# Antibody variants against pyruvate carboxylase subunit B

The surface covered by the antibody was a patch of short strands and connecting loops on pyruvate carboxylase subunit B from Euryarchaeota. It presented a tyrosine, a proline and several aliphatic side chains, interspersed with glutamates and basic residues. All structures and outcomes described here were computed, and none was measured experimentally.

Target sequence, possibly a single domain of the protein: MNEFKIKVDGKEHQIKLKKVADGEYQVFYDEFIYEVSILKKVQKKKDDSQYRKENDIVYVDSLIGGIVLKLTKKSGERVVKGDPIMTLIAMKMETEIHAPEAGVLSRIPVYEGMIVEKGELLFVIDTK

Starting antibody Fv: VH: EVQLVESGGGLVQPGRSLRLSCAASGFTFSYFHMNWVRQAPGKGLEWVSGIKRDGRSTSYADSVQGRFTISRDNGKNSLYLQMNSLRAEDTALYFCAKESASKDDENSSVVWGQGTMVTVSS VL: QSELTQPRSVSGSPGQSVTISCTGSSSDVGDYMVVHWYQQHPGKAPKLLISGNDDRESGVPDRFSGSKSGNTASLTISGLQAEDEADYYCQSNDLSRKAWVFGTGTDVTVL

Folding the sequences together gives this model.
């Protein structure tokens, strides 16, 4: 059972947390026990990609090696900055790769299940 | 239309070498990773080797590691398999395969050639 | 190393459904395994039917469907027809070896 200090509205509170099942916890605070469920495991993801731009063409490369788990866009689709394009999986962690600029996805040279390496091209956006 | 045409198969003795070629047309060859897959007579599919689109990253099945070398010439739209120290168990129909990209109307799918037969026999 | 295990054969009468399983041996990527399905008639090159576990390729009849649960993928042929008699292979990618991995293959017989 782990002890934590948390801030709620600028005020510090001491709690104890006990995992009782996957996504199920007991929170001990003062003399009370609260049953808490996490309905969805949400993992904050940095975007594991980098991009370069040449003559209004954006090339997006992977920063990690992994497997393409899901493609959420198709070649030829229009996107806006921040749109999810695909999900990679590495070391049991999903990372979502986003459009860095608005434009048309002119090329997606990967497929679901494909092994990608660090530095591998993931997609191309034509920003005109 | 996407086409892959394998060549270079034949009958050879154990310990000898062969070089397979795969001529590609109907797509931008340099955009796609390429693979060799073989099938022994009456047997299942066995992946042999793969090469990334820029030609710098290669991989091999354990059964051929150290004996086979995959290469490509993007200027000639060609994929190669150099097969050294051939063994009887290398006898198979050898297919060239274009790896997929994202689905679209024309060039996204895996495409296979018809294969070239390699027979290794005394 | 990793193999995808399939039944050696399955059979059904015209109009029935058959299901071919494909089970991966690696637990590290079981839930994230992505499987593709190929059909191969005698003397022909393999033809991609299903990609990404459940995406039918263009021109493939809708009686072919794919699914995945955990470390097992399935190809179902509903309303079996004579031309479906063929060998079927699953395939996935092995990240650690940077390699394609084919299943052991399944001979589908139409009775």

Residues were numbered sequentially along each chain, without an antibody numbering scheme. In the starting model, target Y111 was contacted by heavy-chain E99 and S100 and by light-chain H36 and N93. Heavy-chain H33, K52, R53 and S57, with light-chain K98, engaged the acidic target pair E117 and E120. Light-chain Y32 and L95 covered a hydrophobic area that included target I67, L69 and I89.

Each candidate was made from the incumbent, the best design up to that point, and compared with it.

## The light-chain contacts and the surface around target Y111

Candidate 1 combined light-chain Y32S and H36R in CDR-L1 and ranked lower than the starting design. The tyrosine had rested against target L69, I89 and E94, and the histidine against target Y111. The variant could not be placed reliably on the target, so its contacts were unknown. Loss of ring packing was a plausible cause, but the two mutations could not be judged separately, and neither was kept.

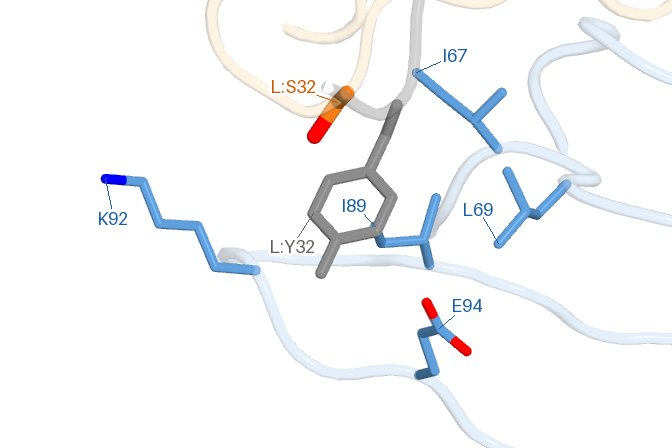
Light-chain Y32S is shown with the old side chain in gray, the new one in orange, and target I67, L69, I89, K92 and E94 in blue. Each close-up shows one of several predicted models, with close polar atoms joined by dashes; a bond that most other predictions lack is treated as absent in the text.

Candidate 2 carried heavy-chain S100G in CDR-H3, and predicted affinity increased. Serine had packed against target Y111, whereas glycine only grazed target P109, Y111 and M114. Further along the loop, heavy-chain D105 gained a hydrogen bond to target S75 and packing against target S75 and R107. A like-charge approach between light-chain D55 and target E112 also disappeared. Removing the side chain may have let the loop settle more closely. This candidate became the incumbent.

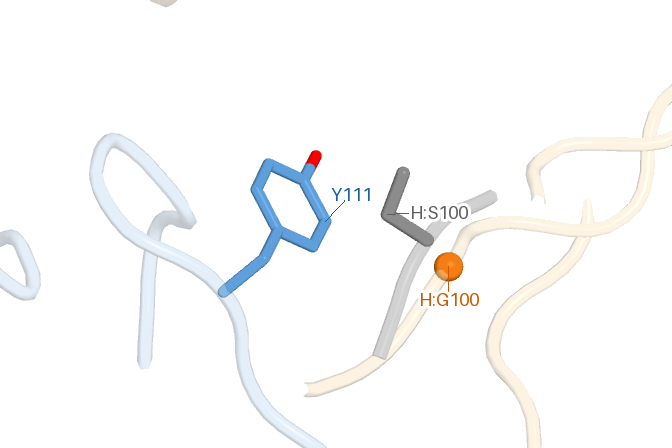
Heavy-chain S100G is shown beside target Y111.

In candidate 3, the neighbouring mutation heavy-chain A101M reduced predicted binding and was not retained. Both alanine and methionine lay against target P109. The longer side chain found no additional partner, suggesting that a methyl group already filled the useful space.

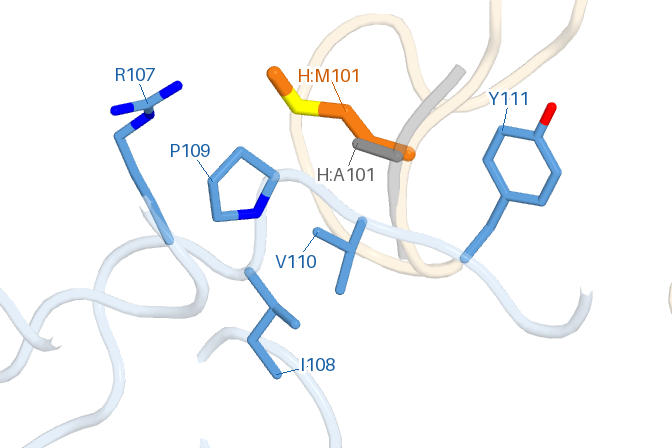
Heavy-chain A101M is shown with target R107, I108, P109, V110 and Y111.

## The strand bearing target R107

Candidate 4 introduced heavy-chain Y31D in CDR-H1, and predicted binding was essentially unchanged. Tyrosine packing against target R107 gave way to a salt bridge with the same arginine. The charge pair may have repaid only the lost packing and the cost of desolvating a carboxylate. The incumbent kept its tyrosine.

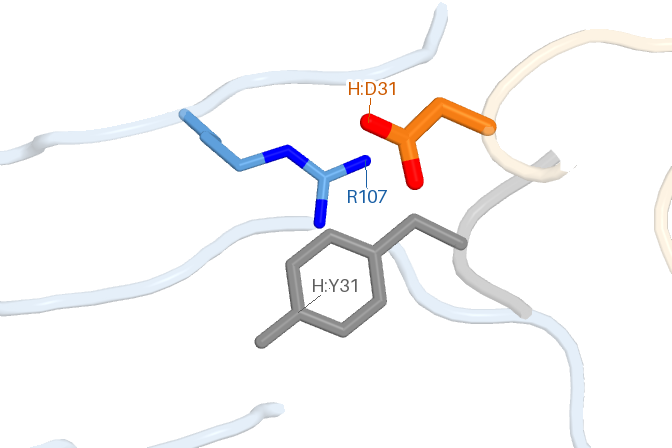
Heavy-chain Y31D is shown next to target R107.

Heavy-chain D105W in CDR-H3, candidate 5, was disfavored by the calculation. Aspartate had formed a salt bridge with target R107 and hydrogen bonds to target S75 and the backbone of target I108. Tryptophan lay across target R107, I108 and P109 but made none of these polar interactions. Added nonpolar surface apparently could not replace them, and the mutation was set aside.

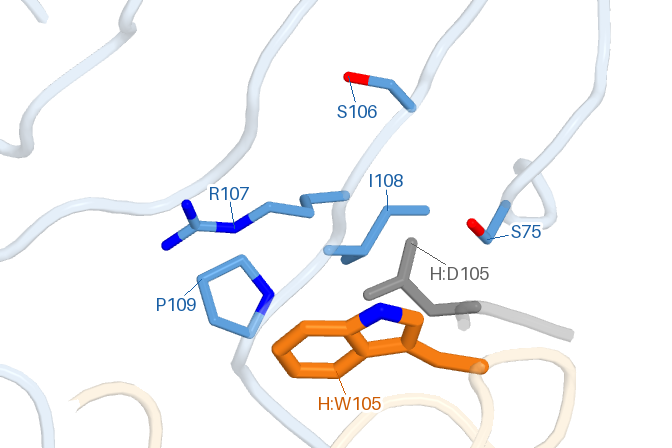
Heavy-chain D105W is shown with target S75, S106, R107, I108 and P109.

## CDR-L1 and CDR-L3

Candidate 6, light-chain Y32D in CDR-L1, ranked about level with the incumbent and did not replace it. The tyrosine had contacted target L69 and I89, while the shorter aspartate reached only I89. Tolerance of so different a side chain suggested that the aromatic ring contributed little.

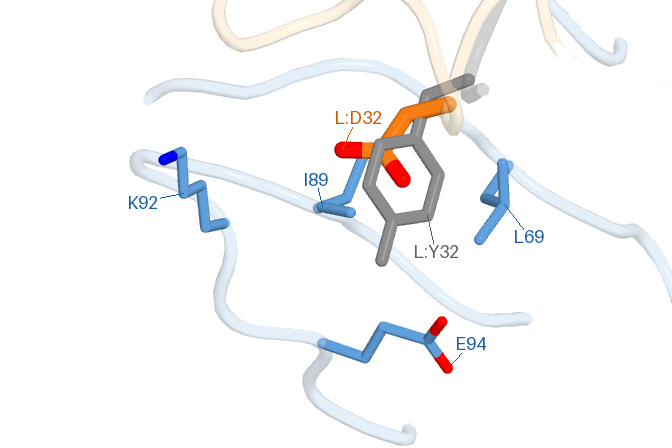
Light-chain Y32D is shown among target L69, I89, K92 and E94.

With light-chain D94G in CDR-L3, candidate 7 left predicted affinity about the same. Both residues made only glancing contact with target I115. Elsewhere, heavy-chain D105 lost its contacts with target S75 and its packing against target I108. Meanwhile, heavy-chain Y31 met target Y59, heavy-chain S102 hydrogen-bonded to the backbone of target I108, and heavy-chain N107 to target R107. These changes may have offset one another, and the mutation was not carried forward.

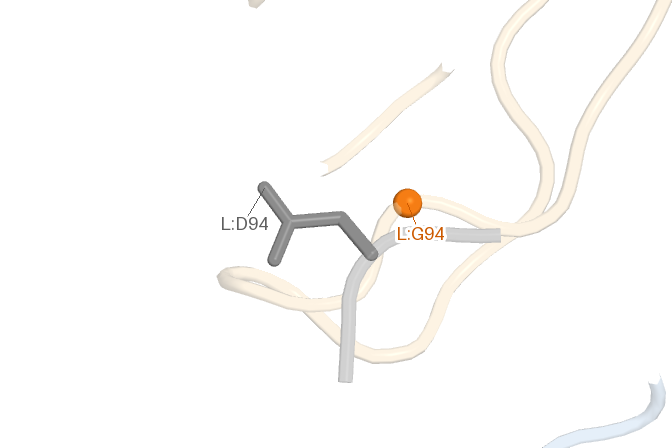
Light-chain D94G is shown with no target residue near enough to be drawn.

Candidate 8 placed Y32H in light-chain CDR-L1, with no appreciable change in predicted binding. Histidine preserved the packing against target L69 and I89, and the incumbent stood. The tolerance of both histidine and aspartate here pointed to light-chain H36R as the likelier liability in candidate 1, although neither mutation in that pair was tested alone.

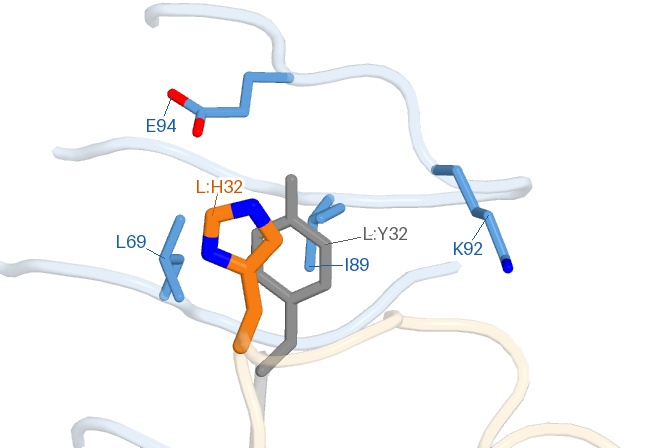
Light-chain Y32H is shown with target L69, I89, K92 and E94.

## The acidic patch at target E117 and E120

Predicted affinity for candidate 9, heavy-chain K52D in CDR-H2, decreased. Lysine had formed a salt bridge with target E120, lain against target E117 and donated a hydrogen bond to the backbone of target I115. Aspartate scarcely reached target E117, although heavy-chain S57 gained packing there. The penalty probably reflected the lost interactions and a negative charge placed near two glutamates. Lysine was retained.

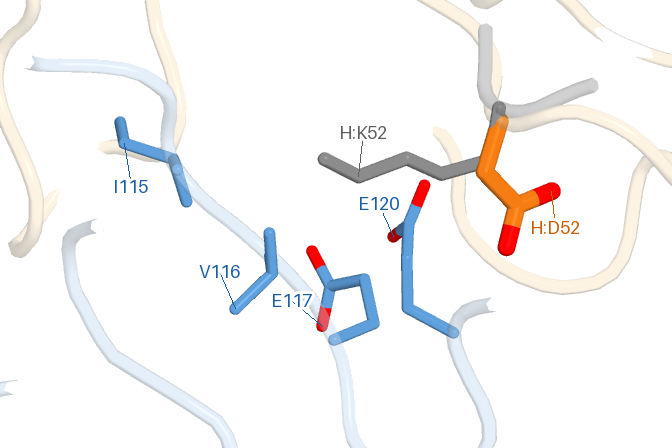
Heavy-chain K52D is shown with target I115, V116, E117 and E120.

## CDR-H3 along target I108 to Y111

Candidate 10 paired heavy-chain S102G with heavy-chain D105E, both in CDR-H3, and predicted binding was improved. Glycine gave up the serine's packing against target I108 but kept the backbone-to-backbone hydrogen bonds with target I108 and V110. Glutamate preserved the aspartate's hydrogen bonds and packing, though not its salt bridge with target R107. Heavy-chain K103 gained backbone pairing with target S75, while light-chain K98 lost packing against target E117. A better backbone fit may have explained the gain, which could not be assigned to either mutation alone. Both entered the incumbent.

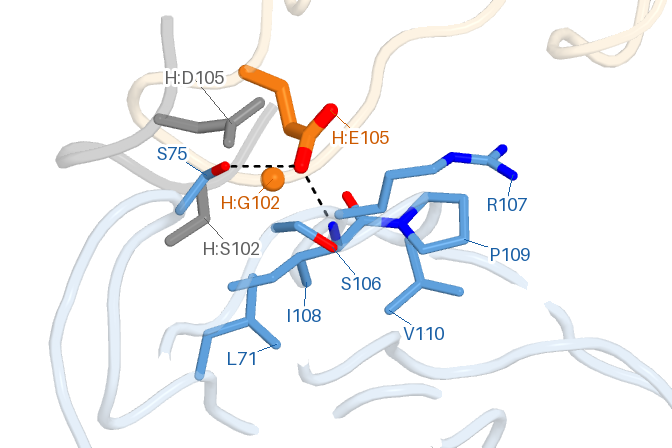
Heavy-chain S102G and D105E are shown with target L71, S75 and S106 through V110.

Candidate 11, heavy-chain A101F in the same loop, ranked far lower and was discarded. Alanine had sat against target P109, whereas phenylalanine lay against target Y111. Heavy-chain G102 lost its backbone hydrogen bonds to target I108 and V110, and heavy-chain D104 lost contact with target K74. New packing between light-chain L95 and target I115 did not compensate. As with methionine, the site seemed too confined for a large residue, and the rigid ring appeared to disrupt the adjacent backbone pairing as well.

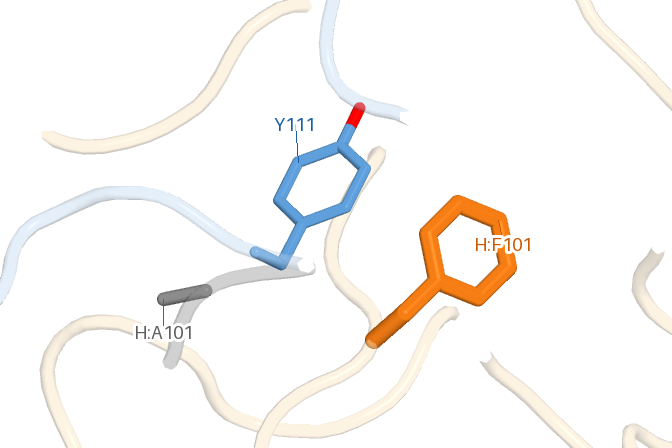
Heavy-chain A101F is shown near target Y111, with the old binder superimposed on the new pose.

In candidate 12, heavy-chain E99Y at the start of CDR-H3 sharply decreased predicted affinity. Glutamate had both packed against target Y111 and hydrogen-bonded to it, and tyrosine kept only the packing. The binder shifted, separating heavy-chain A101 from target P109 and breaking the hydrogen bond from heavy-chain S57 to target E117. New contacts included a salt bridge between heavy-chain K52 and target E117. The ring was probably too bulky to replace a carboxylate suited to the target's phenolic hydroxyl, and glutamate stayed.

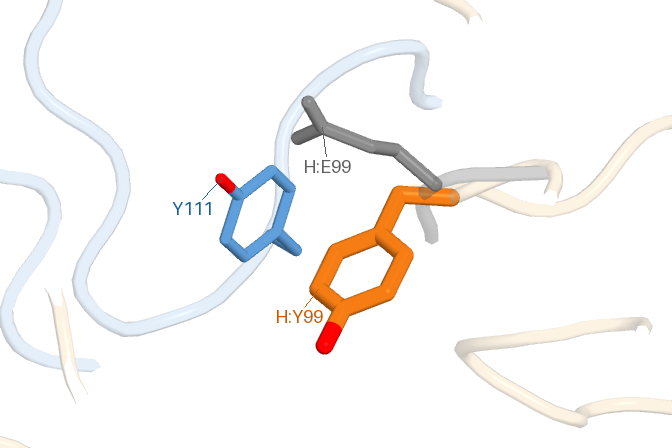
Heavy-chain E99Y is shown beside target Y111, with the old binder overlaid on the new pose.

Candidate 13 carried heavy-chain G102V in CDR-H3 and was disfavored by the calculation. Valine packed against target L71 and Y111 in place of the glycine's backbone pairing with target I108 and V110. The pose moved, and despite some new contacts, hydrogen bonds were lost from heavy-chain H33 to target E120 and from heavy-chain K52 to the backbone of target I115. Serine and glycine had both supported the pairing, so the branched side chain was the likely obstacle. The incumbent was unchanged.

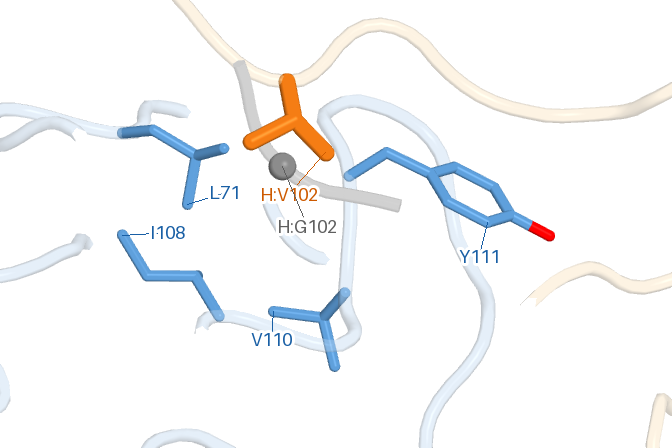
Heavy-chain G102V is shown with target L71, I108, V110 and Y111.

Heavy-chain G100A, candidate 14, reduced predicted binding and was not adopted. The added methyl group restored packing between this CDR-H3 position and target Y111, and light-chain N93 gained a hydrogen bond to that tyrosine. The contacts alone did not explain the decline. Like the earlier serine, alanine may have hindered a loop conformation available to glycine.

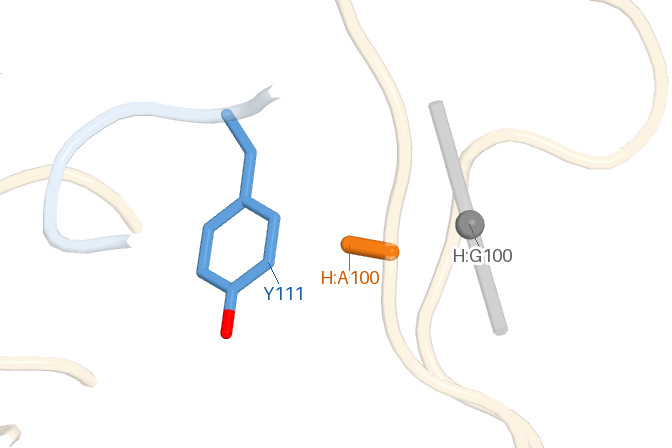
Heavy-chain G100A is shown next to target Y111.

## The base and tip of CDR-H3

Candidate 15 introduced heavy-chain V110I at the base of CDR-H3 and ranked higher. Valine had made no consistent contact with the target, but isoleucine, one carbon larger, reached target Y111. Light-chain V34 also gained packing against target L69, and light-chain H36 a hydrogen bond to the backbone of target E112. The extension probably filled a small gap beside the tyrosine, and it was carried forward.

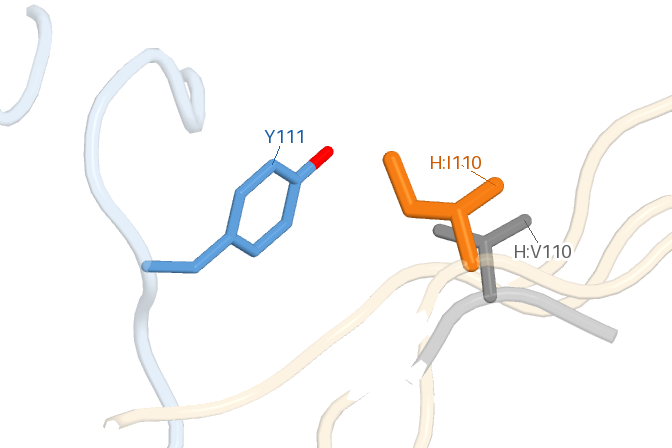
Heavy-chain V110I is shown with target Y111.

With heavy-chain D104G near the loop tip, candidate 16 increased predicted affinity and became the incumbent. Aspartate had lain against target K74, whereas glycine only brushed target S75, so the contacts did not account for the gain. Glycine may have eased the turn or spared the cost of partly burying a charge.

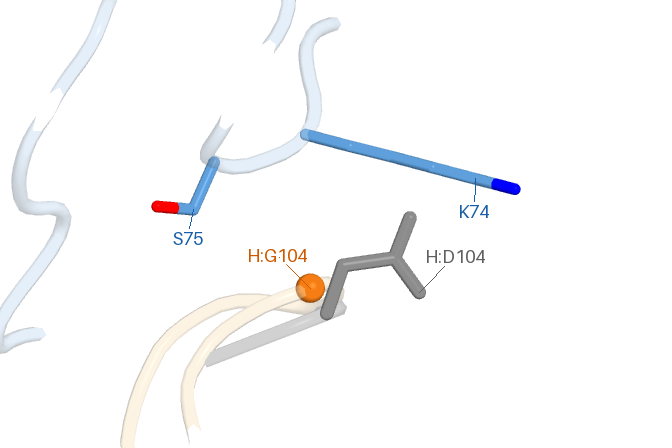
Heavy-chain D104G is shown near target K74 and S75.

Candidate 17 carried heavy-chain G100L in CDR-H3, and predicted binding was greatly reduced. Leucine packed against target Y111 and light-chain N93 gained a hydrogen bond to it, but heavy-chain I110 lost its contact with that ring. Serine, alanine and leucine all touched the tyrosine and all ranked below glycine, consistent with crowding that was most severe for the largest side chain. Glycine was kept.

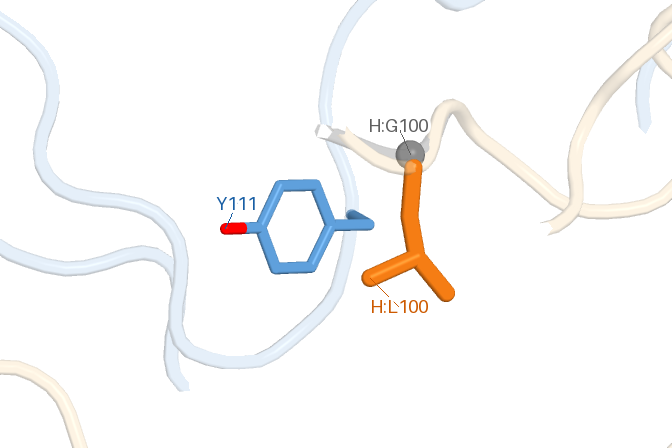
Heavy-chain G100L is shown beside target Y111.

## The interface as a whole

Candidate 16 was the best design overall and ranked far higher than the starting Fv. It contained heavy-chain S100G, S102G, D104G, D105E and V110I, all in CDR-H3.

Final sequence: VH: EVQLVESGGGLVQPGRSLRLSCAASGFTFSYFHMNWVRQAPGKGLEWVSGIKRDGRSTSYADSVQGRFTISRDNGKNSLYLQMNSLRAEDTALYFCAKEGAGKGEENSSIVWGQGTMVTVSS VL: QSELTQPRSVSGSPGQSVTISCTGSSSDVGDYMVVHWYQQHPGKAPKLLISGNDDRESGVPDRFSGSKSGNTASLTISGLQAEDEADYYCQSNDLSRKAWVFGTGTDVTVL

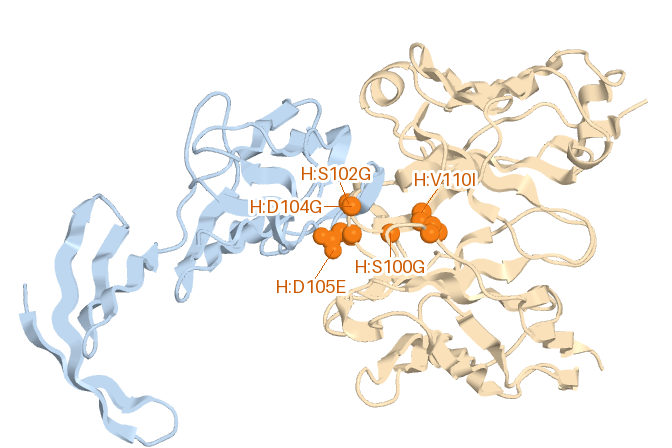
The final complex is shown with the target in pale blue, the binder in pale orange and the side chains that differ from the start as orange spheres.

The predictions favored a CDR-H3 whose backbone paired with target S75, I108 and V110. This went with small heavy-chain residues: glycine at 100 and 104, alanine at 101 against target P109, and glycine at 102 in combination with glutamate at 105. Position 105 was best served by an acidic side chain able to hydrogen-bond to target S75. Around target Y111, the calculation preferred the carboxylate of heavy-chain E99 and the aliphatic packing of heavy-chain I110, with light-chain H36 alongside.

At target E117 and E120, the favored arrangement was the long, positively charged heavy-chain K52, accompanied by heavy-chain H33 and S57 and light-chain K98. Those accompanying residues were not varied, nor were light-chain V34, N93 and L95, which also contacted the target. Heavy-chain position 31 and light-chain positions 32 and 94 tolerated the single mutations tried. The predictions disfavored any tested side chain at heavy-chain 100, bulk at heavy-chain 101, branching at heavy-chain 102, aromatic replacements at heavy-chain 99 and 105, and a negative charge at heavy-chain 52.